The target was the UPF0250 protein BA177_12630 from Gammaproteobacteria.

Target sequence (possibly one domain of the protein): MSDEKPSLLEFPCEFPIKMMGRDSAEFQTTARRIVEQHAGPVSDEAIRTSPSRNGRFISITITIDAESQAQLDAIYIDLSAHDDVLVAL

Starting nanobody, numbered sequentially along its chain: DVQLVESGGGLVQPGGSLRLSCAASGFTIDDYNVGWFRQAPGKEREFIGAIIYVVDETYYAISERGRFTISRDNSKNTLYLQMNSLRPEDTAVYYCAADRGSKFIFRLGYHMDYWGQGTLVTVSS

All structures and effects on binding described here were computed from models of the complex, and none was measured.

The first variant carried Arg107→Gly in the binder's CDR3 loop, where the arginine had rested against target Phe15 and Tyr76. It scored about level with the starting design, which remained the current lead. Gly107 only grazed target Asp73, Tyr76 and Ala88, suggesting that the arginine's contact with the aromatic rings brought little net benefit in this design.

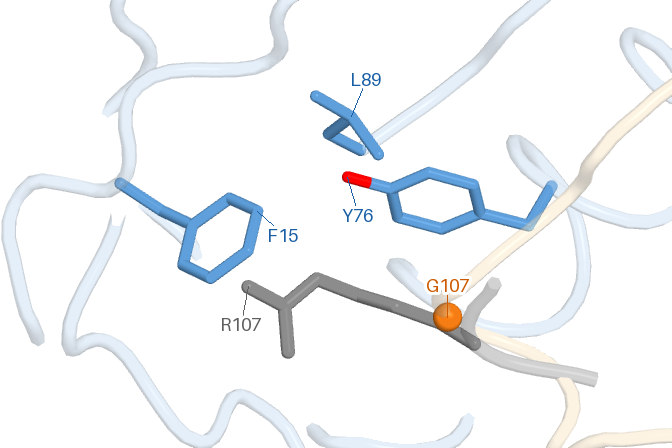
Arg107→Gly is shown with target Phe15, Tyr76 and Leu89, with the old side chain gray, the new residue orange and target residues blue. The close-ups each come from a single predicted structure, whose polar contacts are dashed; a bond that most other predictions lack is treated as absent in the text.

Tyr59→Pro/Lys103→Leu/Phe104→Ala altered CDR2 and CDR3. Tyr59 had touched target Met20 and Leu89, and Lys103 had hydrogen-bonded to the backbone of target Leu79, Ser80 and His82 while lying against Leu86. Phe104 had paired its backbone with target Leu86 and Ala88 and contacted Leu89. Predicted binding was weaker, and the swaps were dropped. The model could not place this binder reliably. Leucine cannot supply lysine's side-chain hydrogen bonds, and two aromatic rings were lost, but these effects could not be separated.

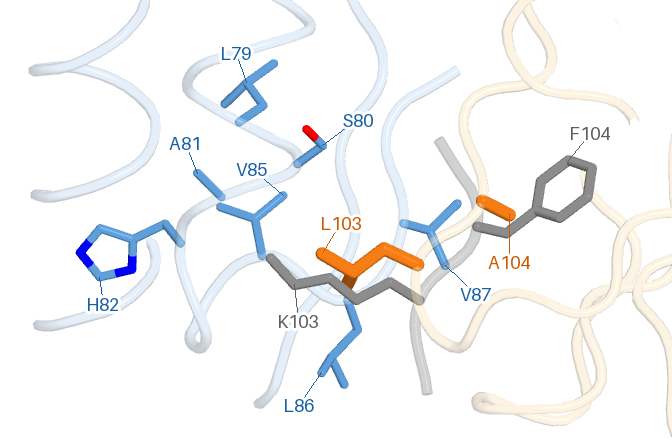
Lys103→Leu/Phe104→Ala is shown with target residues including Leu79, Ser80, His82 and Leu86.

In Lys103→Ile/Ile105→Met, the same hydrogen-bonding lysine was replaced along with Ile105, which had sat against target Ser80 and Ala88. This variant scored below the current lead and was set aside. No dependable binding geometry emerged. Loss of the lysine's amino group was again a plausible cause, although the longer, more flexible methionine may have contributed.

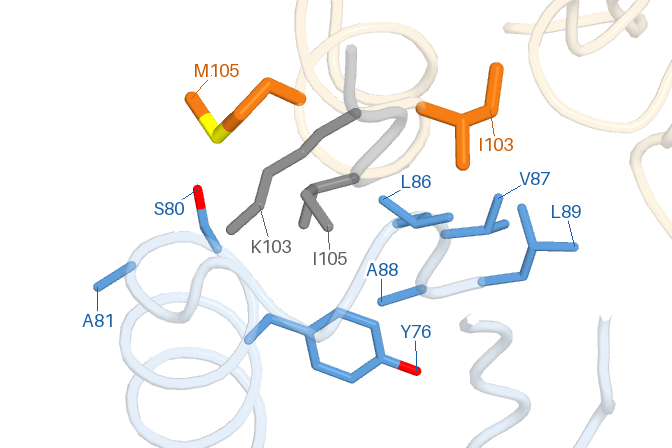
Lys103→Ile/Ile105→Met is laid onto the earlier design's pose, near target Ser80, Leu86 and Ala88.

Leu108→Pro/Tyr110→Pro changed two CDR3 residues: Leu108 had contacted Tyr76 and Ile77 on a target helix, whereas Tyr110 had no consistent partner. The variant was more likely to bind, by the model, and became the current lead. Pro108 only brushed target Asp73, Pro110 stayed off the interface, and binder Ile52 gained contact with target Val87. Because proline restricts the backbone, the pair may have favored a loop shape suited to the site.

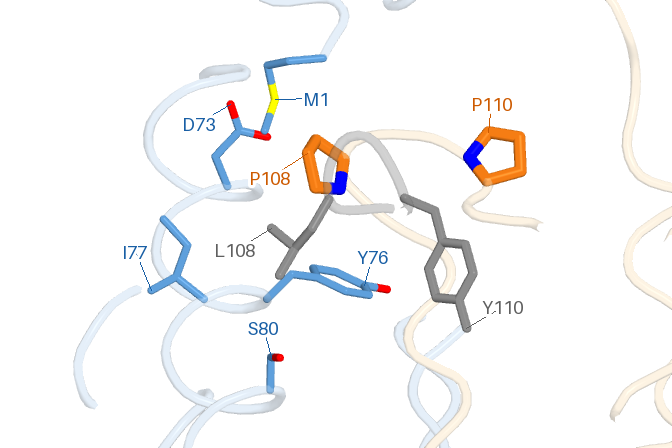
Leu108→Pro/Tyr110→Pro is shown with target residues including Asp73, Tyr76 and Ile77.

Next came Glu57→His/Lys103→Phe/Arg107→Ile. Binder Glu57, in CDR2, had touched target Met20 and Ser52 and hydrogen-bonded to the backbone of target Arg53. Lys103 had bonded to the backbone of target Ser80, His82 and Val85, and Arg107 had leaned on target Phe15 and Tyr76. Predicted binding was far weaker, and the current lead stood. The model found no convincing arrangement of the complex. Phenylalanine's inability to replace the lysine's bonds offered one explanation, though no swap was isolated.

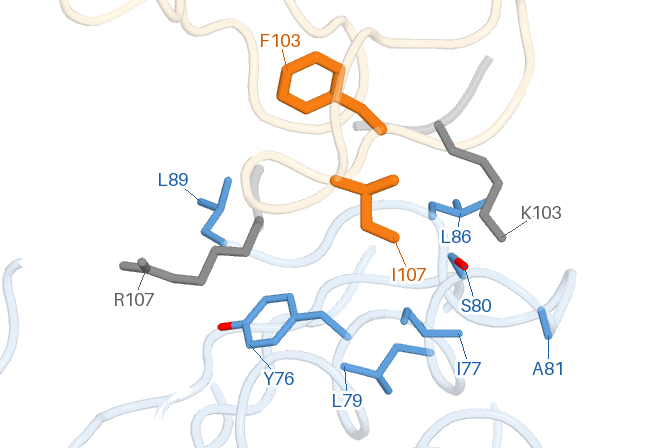
Lys103→Phe/Arg107→Ile is shown with target residues including Tyr76, Ser80 and Leu86.

Phe106→Val replaced a CDR3 residue that had formed a backbone-to-backbone hydrogen bond with target Ala88 and packed against Leu89. It scored above the current lead and was carried forward. Valine kept both interactions. Binder Ile62 now reached target Pro16, and Ile105 met target Val87 as Ile52 and Val55 lost touch with it. A compact, β-branched side chain favors an extended backbone, so valine probably suited pairing with the target strand while still covering Leu89.

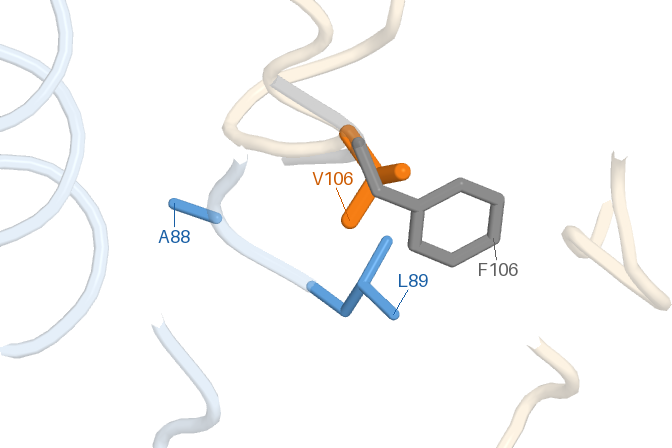
Phe106→Val is shown beside target Ala88 and Leu89.

Val34→Met/Tyr53→Arg/Ser102→Gly placed one swap in each CDR. Val34 and Tyr53 had lacked stable target contacts, and Ser102 had only skimmed target Leu86. Predicted binding was stronger, making this the current lead. The new residues engaged the target no more than the old ones, but binder Ile52 and Val55 regained target Val87, and Val55 also reached Leu86. An indirect adjustment of CDR2 packing was plausible, with no single swap identifiable as the cause.

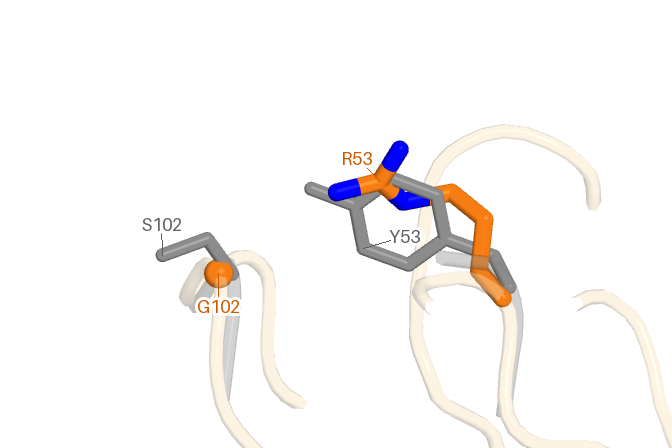
Tyr53→Arg/Ser102→Gly is shown with no target residue near enough to draw.

In Val106→Tyr/His111→Ser, the valine that had paired with target Ala88 and touched Leu89 was exchanged along with a CDR3 histidine that made no lasting contact. The variant scored far below the current lead and was discarded. Tyr106 kept the backbone bond but lost the packing on Leu89, and binder Val54 replaced Val55 against target Leu86. The large, hydroxyl-bearing ring probably fitted poorly, although an effect of Ser111 could not be excluded.

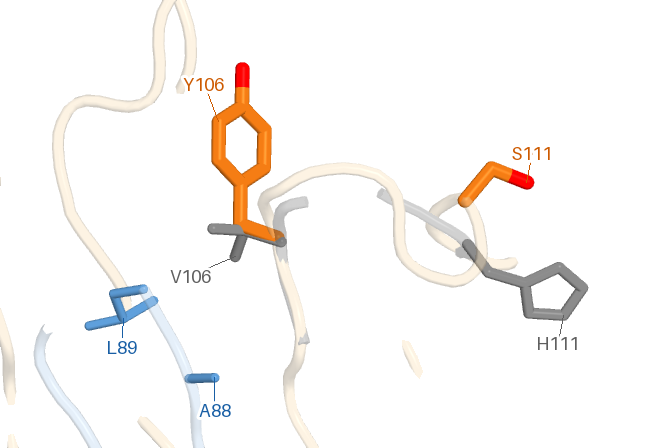
Val106→Tyr/His111→Ser is shown with target Ala88 and Leu89.

Val106→Gly removed the side chain that had lain against target Leu89. By the model, the result was much less likely to bind, so valine was retained. The backbone bond to target Ala88 survived, but contact with Leu89 vanished, as did those of binder Ile105, Arg107 and Pro108 with target Val87, Phe15 and Asp73, respectively. Binder Glu44 newly touched target Lys5. Backbone pairing alone thus seemed insufficient, and glycine's flexibility may have loosened the neighboring residues.

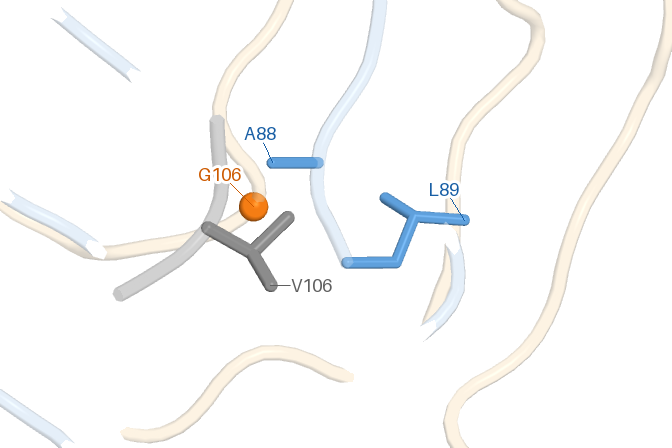
Val106→Gly is shown next to target Ala88 and Leu89.

Arg53→Tyr/Arg100→Pro restored the original CDR2 tyrosine and added a proline to CDR3; neither binder arginine had held a steady contact. Scoring above the current lead, this variant took its place. Neither new residue engaged the target consistently. Binder Glu57 gained packing on target Met20, while the framework lost contacts from Lys43 and Glu46 to target Leu8 and from Phe47 to Leu89. These changes did not clearly explain the gain, though a stiffer CDR3 was one possibility.

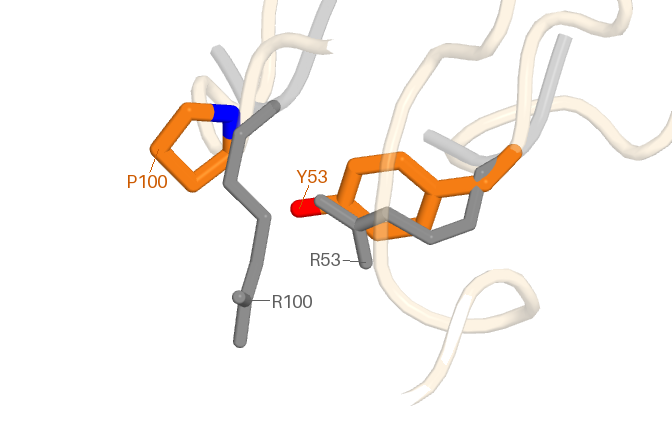
Arg53→Tyr/Arg100→Pro is shown without target residues, as none lay close enough.

Phe104→Val changed the CDR3 residue that had paired with the backbone of target Leu86 and Ala88 and rested on Leu89. Predicted binding became much weaker, and the swap was not kept. Val104 preserved the backbone bonds but no longer reached Leu89. Valine had suited position 106, yet here it appeared too short to bury the hydrophobic surface that the ring had covered.

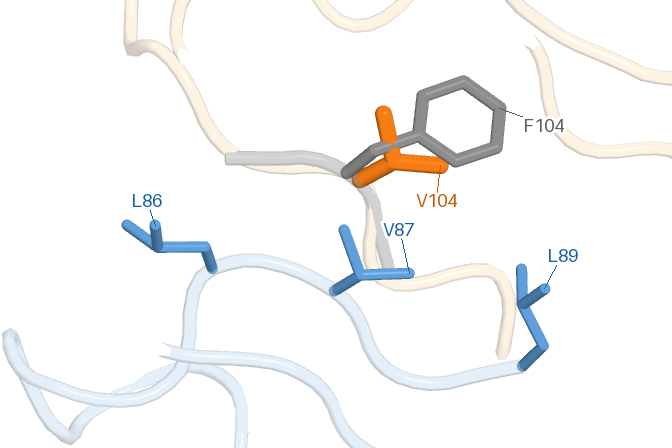
Phe104→Val is shown with target Leu86, Val87 and Leu89.

Val106→Lys put a long, charged side chain where valine had bonded to target Ala88 and contacted Leu89. It scored far below the current lead, which was unchanged. No trustworthy pose was obtained, so the new contacts were unknown. The cost of bringing a charge against a leucine was a likely reason, consistent with a preference for a compact nonpolar residue here.

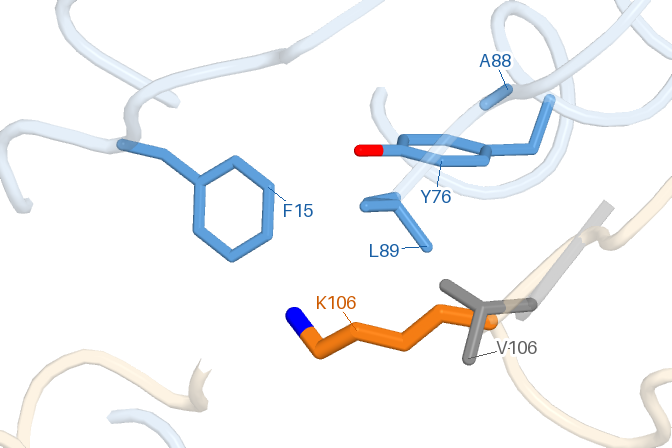
Val106→Lys is shown with target Phe15, Tyr76, Ala88 and Leu89.

Val54→Trp/Val106→Trp replaced a CDR2 valine that had lightly touched target Phe57 and Val87, together with the CDR3 valine at target Ala88 and Leu89. The model rated the variant far less likely to bind, and it was dropped. Its position on the target was uncertain. Crowding at position 106 would agree with the tyrosine variant, but Trp54 might also have interfered.

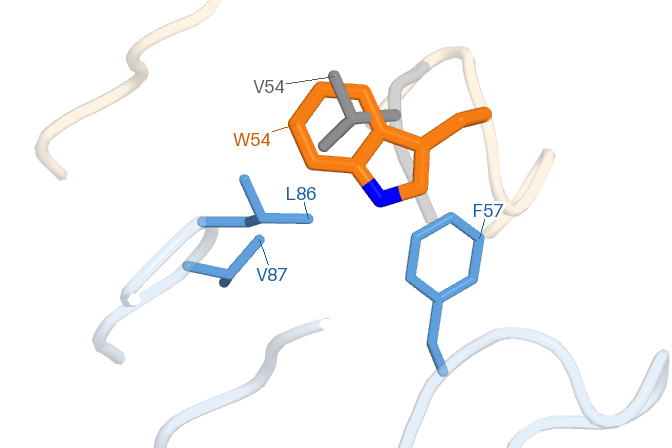
Val54→Trp is superimposed on the earlier design's pose, beside target Phe57, Leu86 and Val87.

Lys103→Glu reversed the charge of the residue that had hydrogen-bonded to the backbone of target Ser80, His82 and Val85 and packed against Ser80 and Leu86. Predicted binding was far weaker, and lysine stayed. Glu103 still touched Leu86 but lost the bonds and sat near the negatively charged target Asp83. Backbone carbonyls exposed at the end of a helix generally welcome a positive hydrogen-bond donor, so glutamate probably both forfeited an attraction and introduced repulsion.

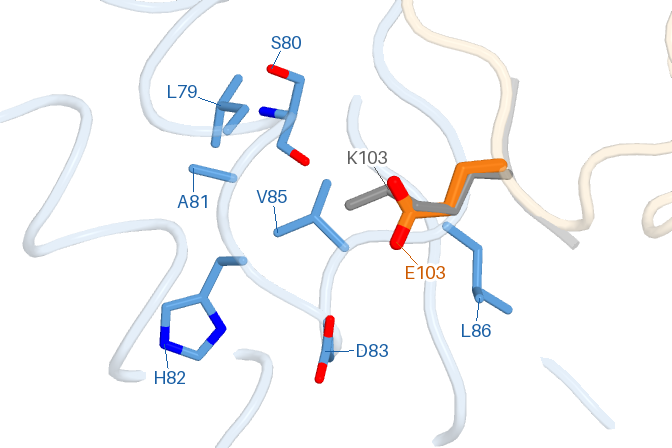
Lys103→Glu is shown with target residues including Ser80, His82, Asp83, Val85 and Leu86.

In Val55→Met/Tyr59→Trp/Arg107→Leu, the original valine had nestled among target Met20, Phe57 and Val87, the tyrosine had touched Leu89, and the arginine had contacted Phe15 and Tyr76. The variant scored far below the current lead and was not adopted. The binder shifted, with Met55 meeting target Met20, Ser52, Phe57 and Ile58, Trp59 meeting Pro16, Lys18 and Leu89, and Leu107 keeping only Tyr76. Binder Ile105 gained target Tyr76, but Glu57 lost Met20 and Lys103 lost Leu86. The larger CDR2 side chains may have made their new contacts at the expense of the overall fit.

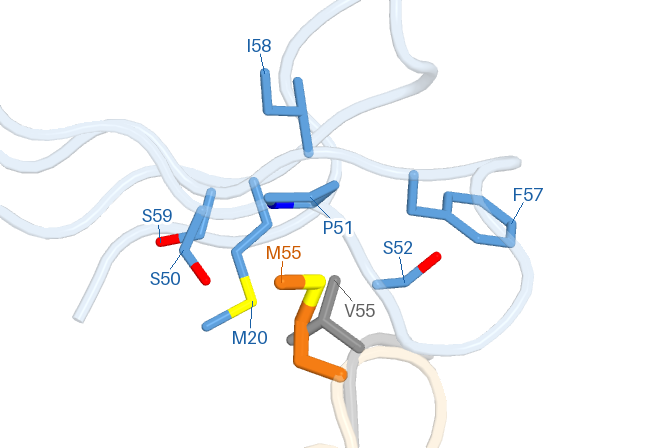
Val55→Met is shown with the old binder laid onto the new pose, near target Met20, Ser52, Phe57 and Ile58.

Tyr53→Lys/Val55→Ile exchanged a CDR2 tyrosine without a regular partner and the valine facing target Met20, Phe57 and Val87. This variant was less likely to bind, by the model, and was set aside. Ile55 kept the valine's partners and Lys53 made no stable contact, while binder Glu57 lost its packing on Met20. Extra bulk at position 55 may have disturbed that packing, but the contacts left the cause unresolved.

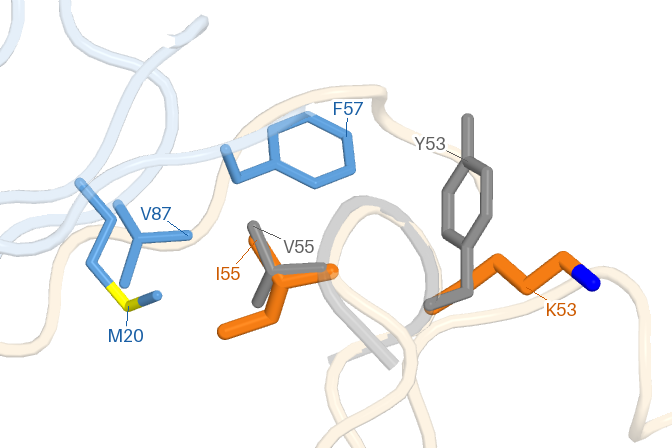
Tyr53→Lys/Val55→Ile is shown with target Met20, Phe57 and Val87.

The best design overall was the one produced by Arg53→Tyr/Arg100→Pro. It differed from the start by Val34→Met/Arg100→Pro/Ser102→Gly/Phe106→Val/Leu108→Pro/Tyr110→Pro, scored far above it, and had a confidently predicted interface.

Final sequence: DVQLVESGGGLVQPGGSLRLSCAASGFTIDDYNMGWFRQAPGKEREFIGAIIYVVDETYYAISERGRFTISRDNSKNTLYLQMNSLRPEDTAVYYCAADPGGKFIVRPGPHMDYWGQGTLVTVSS

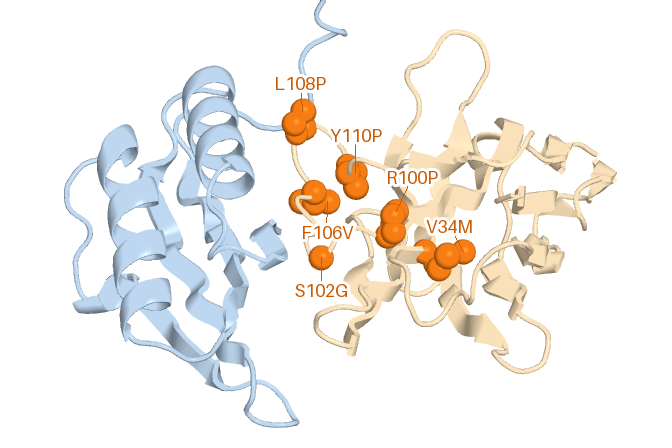
The final complex is shown with the target pale blue, the binder pale orange and side chains that differ from the start as orange spheres.

The predictions favored a binder whose CDR3 paired, backbone to backbone, with the target strand from Leu86 to Leu89 and covered Leu89 with nonpolar side chains. Position 104 did best with phenylalanine's reach and position 106 with compact valine, while Ile105 lay between them against target Ser80 and Ala88. Position 103 favored lysine, a positive donor for the target backbone at Ser80, His82 and Val85. In CDR2, Ile52, Val55, Glu57 and Tyr59 covered the hydrophobic surface formed by target Met20, Phe57, Val87 and Leu89. Arg107 contacted target Phe15 and Tyr76 but appeared dispensable in the starting design. Prolines flanking the contact segment, at 100, 108 and 110, accompanied gains, although none was tested alone.

The clearest changes to avoid, by the model, were a negative charge at 103, a short side chain at 104, and glycine or lysine at 106. Nonpolar residues at 103, tyrosine or tryptophan at 106, and larger residues at 55 also appeared unfavorable, but were seen only alongside other swaps.